# Editing a minibinder against a DinB-like protein

The target is a DinB-like domain-containing protein from Croceibacter, and the sequence here may be just one domain of it.

Target sequence: MKKSIIKSLQYTLNKSTDLLTQIDSDSYINNTVGPFYSSVGSHIRHTLDFLNCILNSIENNNDIDLTLRNRDEAISKNKYKAIEEVDSIKNRLDNIKNIEDIVYVIDDCGTGKIGINYTLESILAQANSHTIHHFASISFILYQLNIDYEIKGFGYNATTPIPKRKGI

Starting design, an 80-residue minibinder: QRVYFHDEDDPSFSQRISLAAFRYIFRFLVKRNPAFKEAYEKAGGGAGANPDDLSDQEMLEIFRNSPELQQLFIEYLKKH

This is the structural model for those sequences.
Amino acid sequence: MKKSIIKSLQYTLNKSTDLLTQIDSDSYINNTVGPFYSSVGSHIRHTLDFLNCILNSIENNNDIDLTLRNRDEAISKNKYKAIEEVDSIKNRLDNIKNIEDIVYVIDDCGTGKIGINYTLESILAQANSHTIHHFASISFILYQLNIDYEIKGFGYNATTPIPKRKGI
Amino acid sequence: QRVYFHDEDDPSFSQRISLAAFRYIFRFLVKRNPAFKEAYEKAGGGAGANPDDLSDQEMLEIFRNSPELQQLFIEYLKKH
Repeated sequence: MKKSIIKSLQYTLNKSTDLLTQIDSDSYINNTVGPFYSSVGSHIRHTLDFLNCILNSIENNNDIDLTLRNRDEAISKNKYKAIEEVDSIKNRLDNIKNIEDIVYVIDDCGTGKIGINYTLESILAQANSHTIHHFASISFILYQLNIDYEIKGFGYNATTPIPKRKGI
Repeated sequence: QRVYFHDEDDPSFSQRISLAAFRYIFRFLVKRNPAFKEAYEKAGGGAGANPDDLSDQEMLEIFRNSPELQQLFIEYLKKH
């Protein structure tokens, strides 16, 4: 009864806030790690742009067009603005009532634009996976920068075994 | 809204953050910074034992009445 994709997505987003409070702003914006040279901030922005596309569309009773995502570049440069935006998105998720409703989603899955009928619940599950994908990239970046942080299971799907490390 | 920070001993420092960022950082510091936790317990008395249970207004009141919490928060902002 208390389990829902809304709660799962909010749980996932809480890990981003926890990370952002633990790392410094220089690490957040650092874009020196190959092969893509993207920053933690860039990955957070991509995550939030995807979620904002979904939320803005349903709040305005529009189809979800994932090819028309707004880019809020300020997010990629300011971890405190990212914390604020995550909090806003979590609160807006609480307002969703009809997650079983059919929504029309336009996306480019590699061969041009297509339209797909989703349940709202399904596109939110995709958003959760999309978020974890970016968390995995973030964990790689922070590892290469030798930045320590303490978040259980960061970048892992709930069903993926987390490697245990023996240390002295 | 926004919370403004300046440091009387460092006039070049000025920063503002949203109330949401203030809330999450405040909670983080109570949980992870022993000096901040000690100052919080002194400033909050019996009413503020768990920062997750505070309203934003209660949190700001405790913060505004404690120069020690303010200085430790500024140290966080300078380092992070």

The binder rests its first helix against a mostly helical patch of the target, where binder Y24 touches target T17, I83 and D87. The binder's second strand lies by target Y80 and E84, while its fourth helix and tail reach target T21, D24, S25, K79 and Y80. All structures and outcomes here are computed, and none has been measured.

## R16E

What does reversing a charge on the second strand do?

Result: The calculation favors R16E, which becomes the running best. Neither arginine nor glutamate holds a steady contact with the target here, so the contacts leave the gain unexplained.

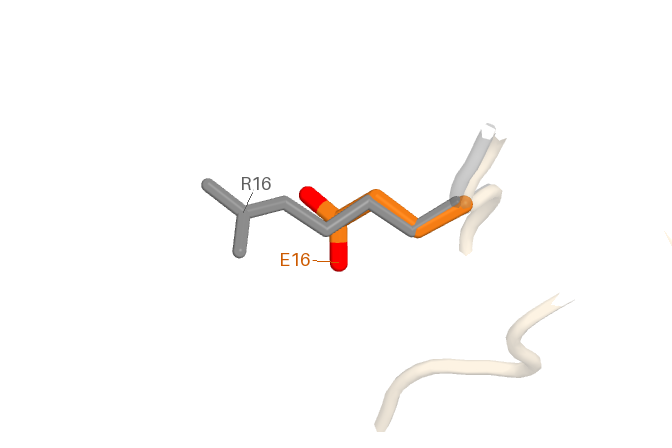
R16E has no target residue near enough to draw; the close-ups show old side chains in gray, new ones in orange and target residues in blue. Only one of the repeated predictions is pictured each time, with dashes for its possible hydrogen bonds; some don't hold up in repeat predictions, and the text doesn't count them.

## R32M + Y76M

Can methionine serve in both the first and fourth helices?

Result: The pair is predicted to be severely damaging. Binder R32 forms a salt bridge with target E150, and binder Y76 hydrogen-bonds to target K79 and the T21 backbone. Methionine has neither the charge nor the hydroxyl, which may be why no reliable pose emerges.

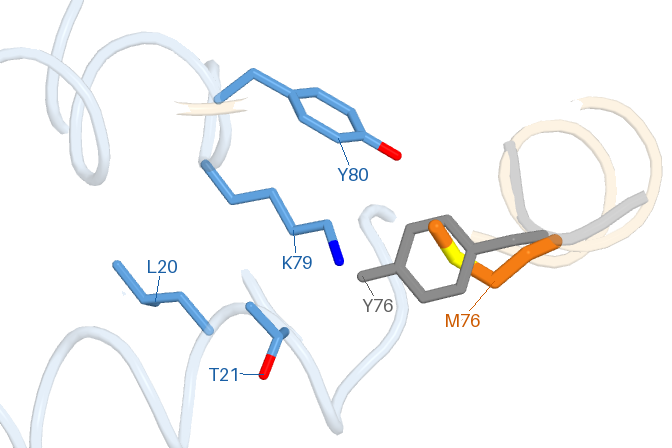
Y76M, laid onto the earlier pose, with target L20, T21, K79 and Y80.

## F28Y

Does adding a hydroxyl to a first-helix ring matter?

Result: F28Y is predicted to be tolerated, with no real change, and is not kept. Both rings lie against target T21 and Q22, and the hydroxyl finds no steady hydrogen bond.

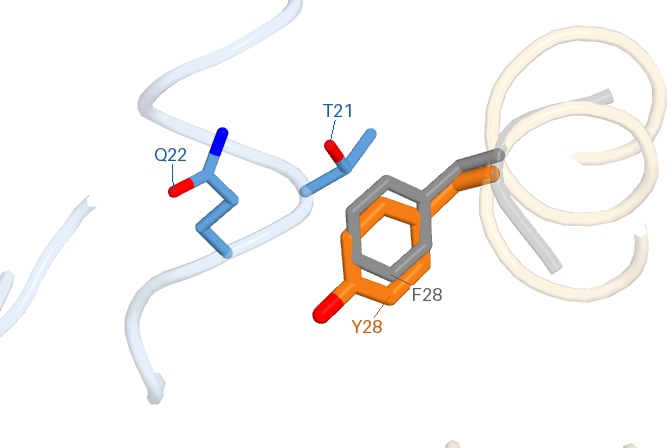
F28Y beside target T21 and Q22.

## A21M

What if a first-helix alanine grows into methionine?

Result: The calculation strongly disfavors A21M. In the running best, binder A21 nestles against target I83. The variant has no dependable placement, suggesting that the longer side chain lacks room.

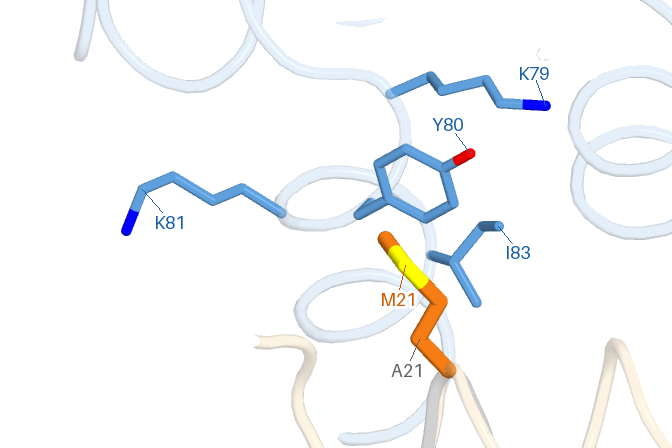
A21M, laid onto the earlier pose, with target K79, Y80, K81 and I83.

## Q15V + L77A

How do smaller side chains fare in the second strand and fourth helix?

Result: This variant is heavily disfavored by the calculation. Binder Q15 only grazes target Y80, whereas binder L77 rests against it. Trimming the leucine could remove useful nonpolar contact, but the pose becomes uncertain and the two edits cannot be separated.

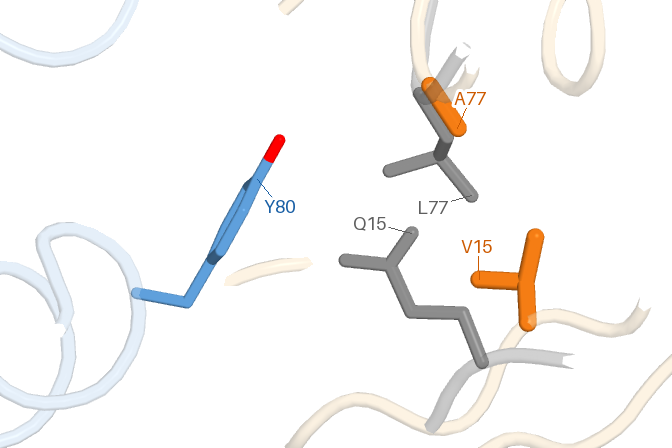
L77A and Q15V around target Y80.

## S18A + I25N

What happens when the second strand loses a polar group and the first helix gains one?

Result: The predicted damage is large. Binder S18 touches target E84, and binder I25 leans on target Y80. The model cannot place the variant with confidence, perhaps because asparagine covers an aromatic ring poorly, or because the serine hydroxyl is missed.

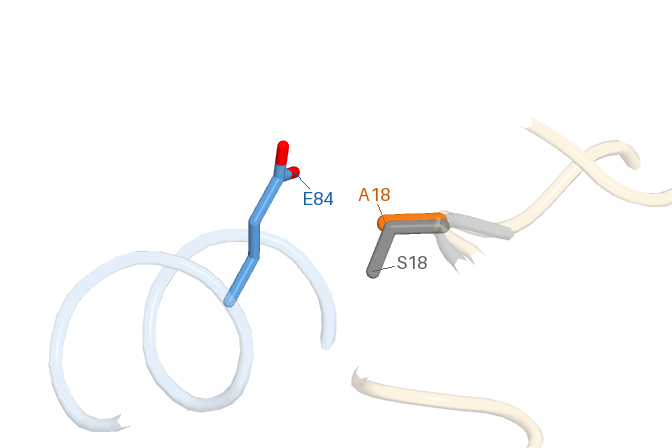
S18A, laid onto the earlier pose, beside target E84.

## Q15K + H80N

How does a second-strand lysine fare alongside asparagine at the binder's end?

Result: The pair is predicted to be advantageous and joins R16E in the running best. Binder K15 now lies against target Y80, which glutamine only brushed; lysine's long carbon chain can suit an aromatic ring. Binder N80 keeps histidine's contact with target D24 and its backbone hydrogen bonds to target S25, and adds one from its backbone to target Y80. Either edit could account for the gain.

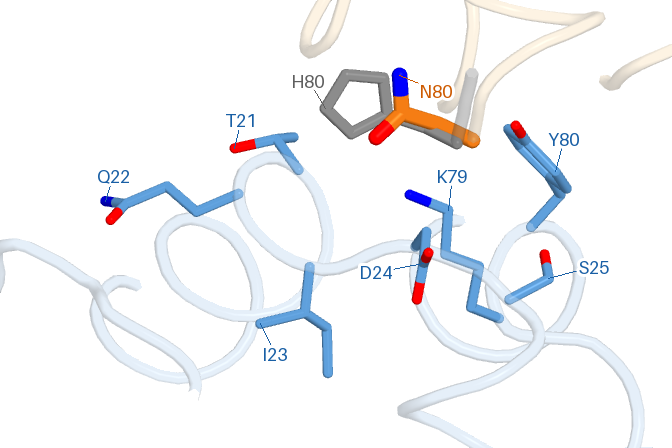
H80N with target T21, Q22, I23, D24, S25, K79 and Y80.

## Y24L + L77M

Can leucine replace a first-helix tyrosine while methionine replaces a fourth-helix leucine?

Result: The calculation disfavors this variant by a wide margin. Binder Y24 touches target T17, I83 and D87 and hydrogen-bonds to target D87 and K90, bonds that leucine's side chain cannot make. That loss plausibly explains why no convincing pose is found, though L77M also alters a contact with target Y80.

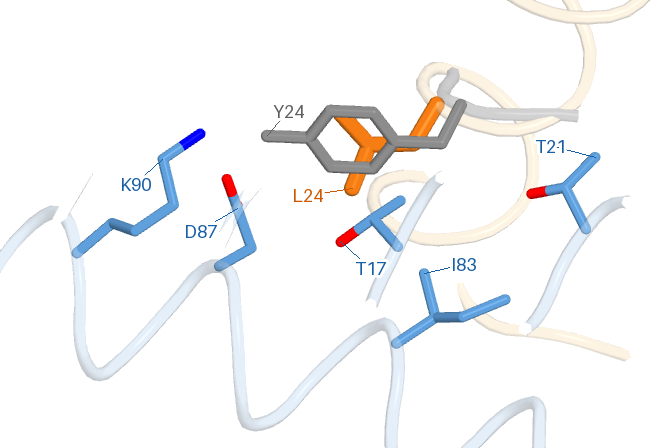
Y24L with target T17, T21, I83, D87 and K90.

## S18A + N80R

What about alanine in the second strand with arginine at the tail?

Result: This combination is predicted to be very damaging, leaving no trustworthy pose. Binder S18, next to target E84, loses its hydroxyl. Binder N80, by target D24, S25 and Y80, becomes long and positive, which might cause crowding or repel nearby target K79.

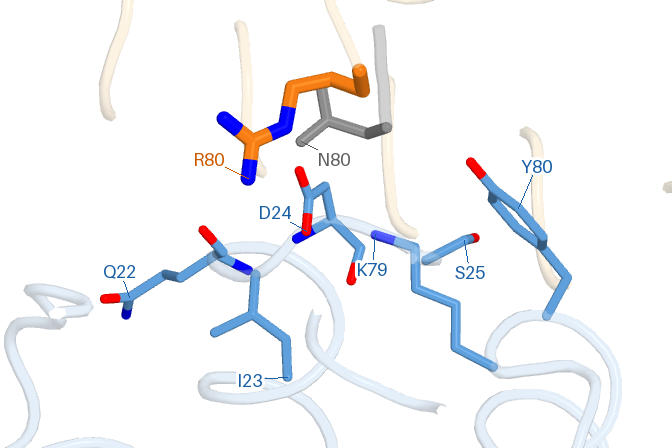
N80R, laid onto the earlier pose, with target Q22, I23, D24, S25, K79 and Y80.

## A20I + N80D

How does a branched first-helix residue pair with an acidic tail?

Result: The variant is strongly disfavored by the calculation. Binder I20 touches target E84 as well as alanine's partner, D87. Binder D80 hydrogen-bonds to target S25 and Y80 and forms a salt bridge with target K79, but gives up the D24 contact and the backbone pairing with S25. Elsewhere, binder S18 gains a hydrogen bond to target E84, and binder R32 to the target E150 backbone. Nonpolar bulk beside acids, or the altered tail, may outweigh these additions.

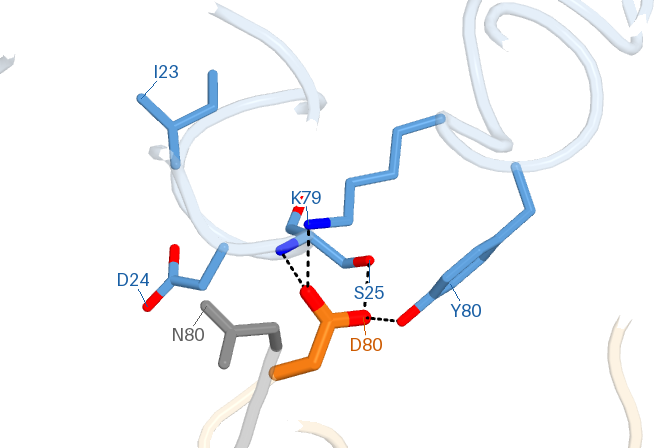
N80D with target I23, D24, S25, K79 and Y80.

## A20L + K79A

What follows from leucine in the first helix and alanine in the fourth?

Result: Severe damage is predicted, and the binder's placement becomes unreliable. Binder K79 hardly reaches target D24, while binder A20 sits directly against target D87. Crowding that acid with leucine seems the likelier cause, although neither edit is tested alone.

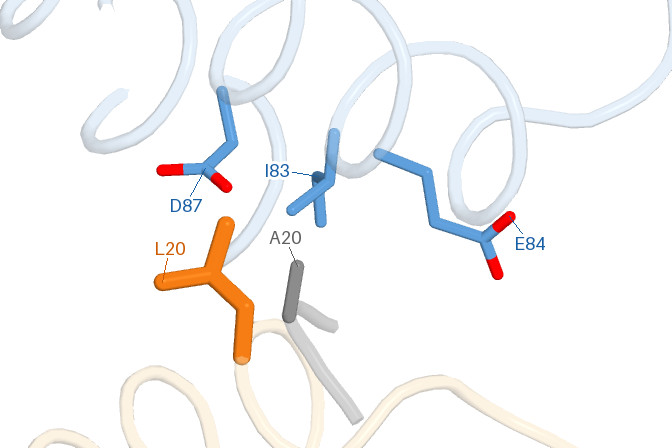
A20L with target I83, E84 and D87.

## S18A + Y76K

Can lysine replace a fourth-helix tyrosine, with alanine in the second strand?

Result: The calculation sharply disfavors the pair and settles on no clear pose. Binder Y76 hydrogen-bonds to target K79 and the T21 backbone, and lysine would bring like charges together. S18A, beside target E84, appears in other heavily disfavored variants too, so it may share responsibility.

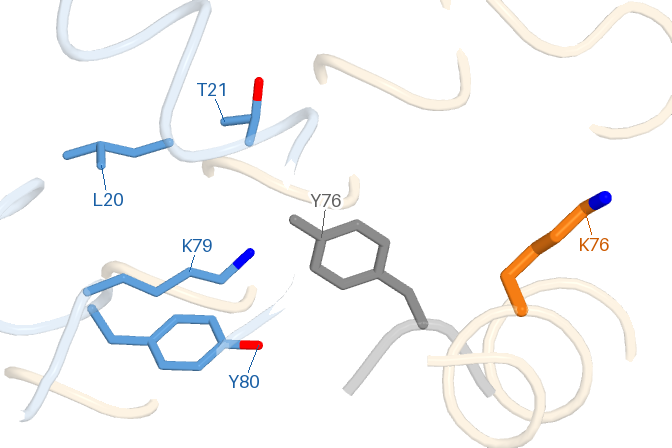
Y76K, laid onto the earlier pose, with target L20, T21, K79 and Y80.

## I17V + S18T

What do two conservative edits in the second strand do?

Result: They are predicted to be highly damaging. Binder V17 still touches target Y80, and binder T18 still touches target E84. However, binder R2 loses its salt bridge to target E84, while binder R32 gains a hydrogen bond to the target E150 backbone. The lost bridge may contribute, but the contacts hardly explain so large a drop.

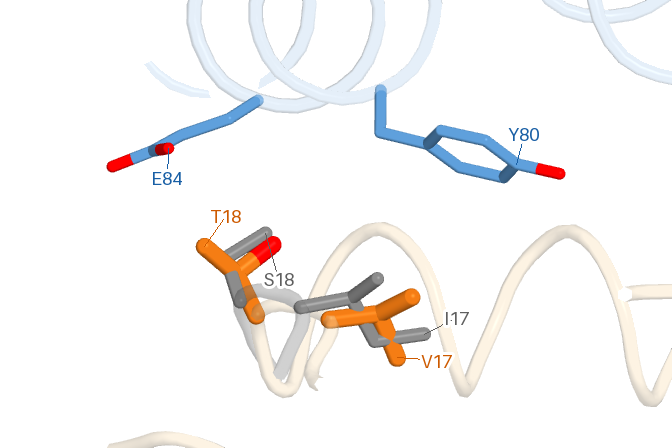
S18T and I17V with target Y80 and E84.

## A20Y + N80E

How does a first-helix tyrosine fare with glutamate at the tail?

Result: The calculation finds this variant strongly disfavored. Where alanine touches only target D87, binder Y20 spreads over target T17, I83, V86, D87 and K90 and hydrogen-bonds to target N14 and T17. Binder Y24 newly reaches target N14 and D18. Binder E80 forms a salt bridge with target K79 but loses the backbone pairing with target S25.

Meanwhile, binder K15, S18 and R23 lose their contacts with target Y80, E84 and D87, respectively. The binder seems to shift, trading established contacts for less useful ones.

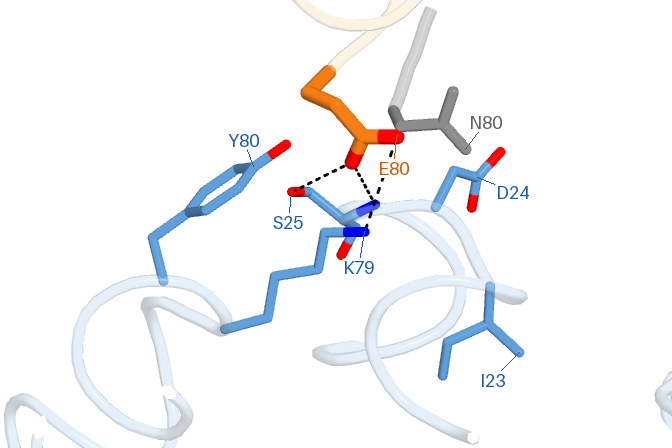
N80E with target I23, D24, S25, K79 and Y80.

## E61A

Does removing a charge from the third helix matter?

Result: E61A is predicted to be essentially neutral, so the running best stays. Neither side chain makes steady contact with the target.

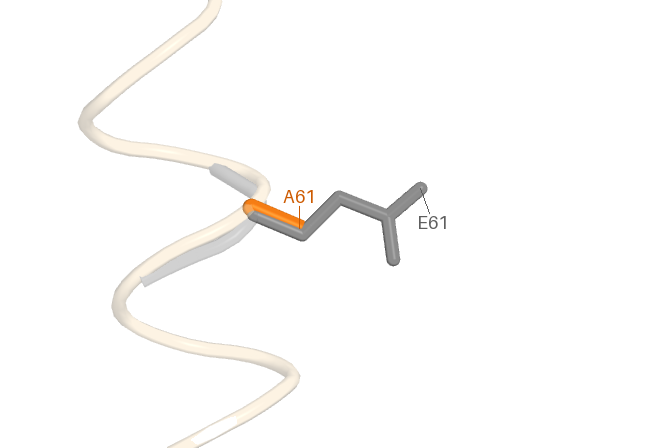
E61A, with no target residue close enough to draw.

## F28S + F63H

What if phenylalanines in the first and third helices both turn polar?

Result: The calculation favors this pair, and it becomes the running best. Binder S28 gives up the ring's contact with target Q22 but still touches target T21 and now hydrogen-bonds to it. Binder R32 gains contact with target Q22 and a hydrogen bond to the target E150 backbone. A short hydroxyl side chain may reach T21 in a way tyrosine's does not. Binder position 63 has no steady target contact before or after, but an indirect contribution remains possible.

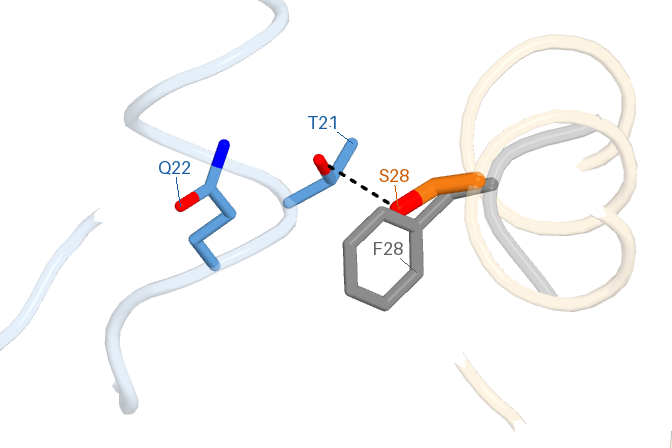
F28S beside target T21 and Q22.

## The final design

The overall best carries Q15K + R16E + F28S + F63H + H80N and is predicted to be far better than the start.

Final sequence: QRVYFHDEDDPSFSKEISLAAFRYIFRSLVKRNPAFKEAYEKAGGGAGANPDDLSDQEMLEIHRNSPELQQLFIEYLKKN

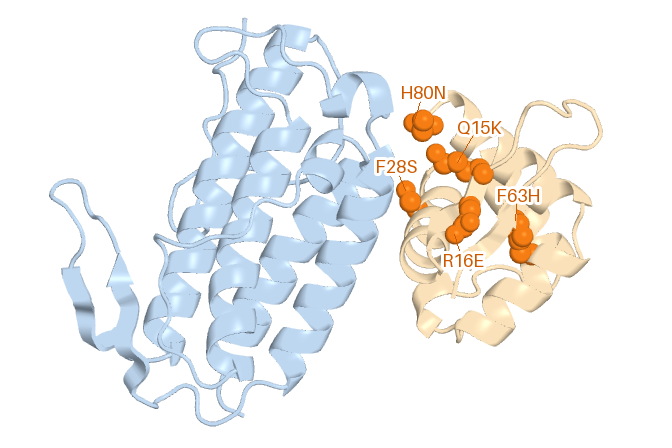
The final complex, with the target pale blue, the binder pale orange and side chains that differ from the start as orange spheres.

## What this target wants

The predictions favor surrounding target Y80 with nonpolar surface, supplied by binder I17, I25, L77 and the carbon chain of K15. They favor keeping tyrosine at binder 24, bonded to target D87 and K90, and at binder 76, bonded to target K79 and the T21 backbone. Binder R2, R23 and R32 provide positive partners for target E84, D87 and E150.

Small side chains appear to suit the close approaches: serine at binder 18 and alanine at 20 and 21. The best design also has serine at binder 28, bonded to target T21, and neutral asparagine at binder 80, whose backbone pairs with target S25.

The calculation most directly disfavors lengthening binder A21 to methionine. Bulk at binder 20, charge at 80, and replacing S18 or either interface tyrosine also look risky, though that evidence comes from paired edits. Extra contacts alone do not ensure better predicted binding, especially when they displace existing ones.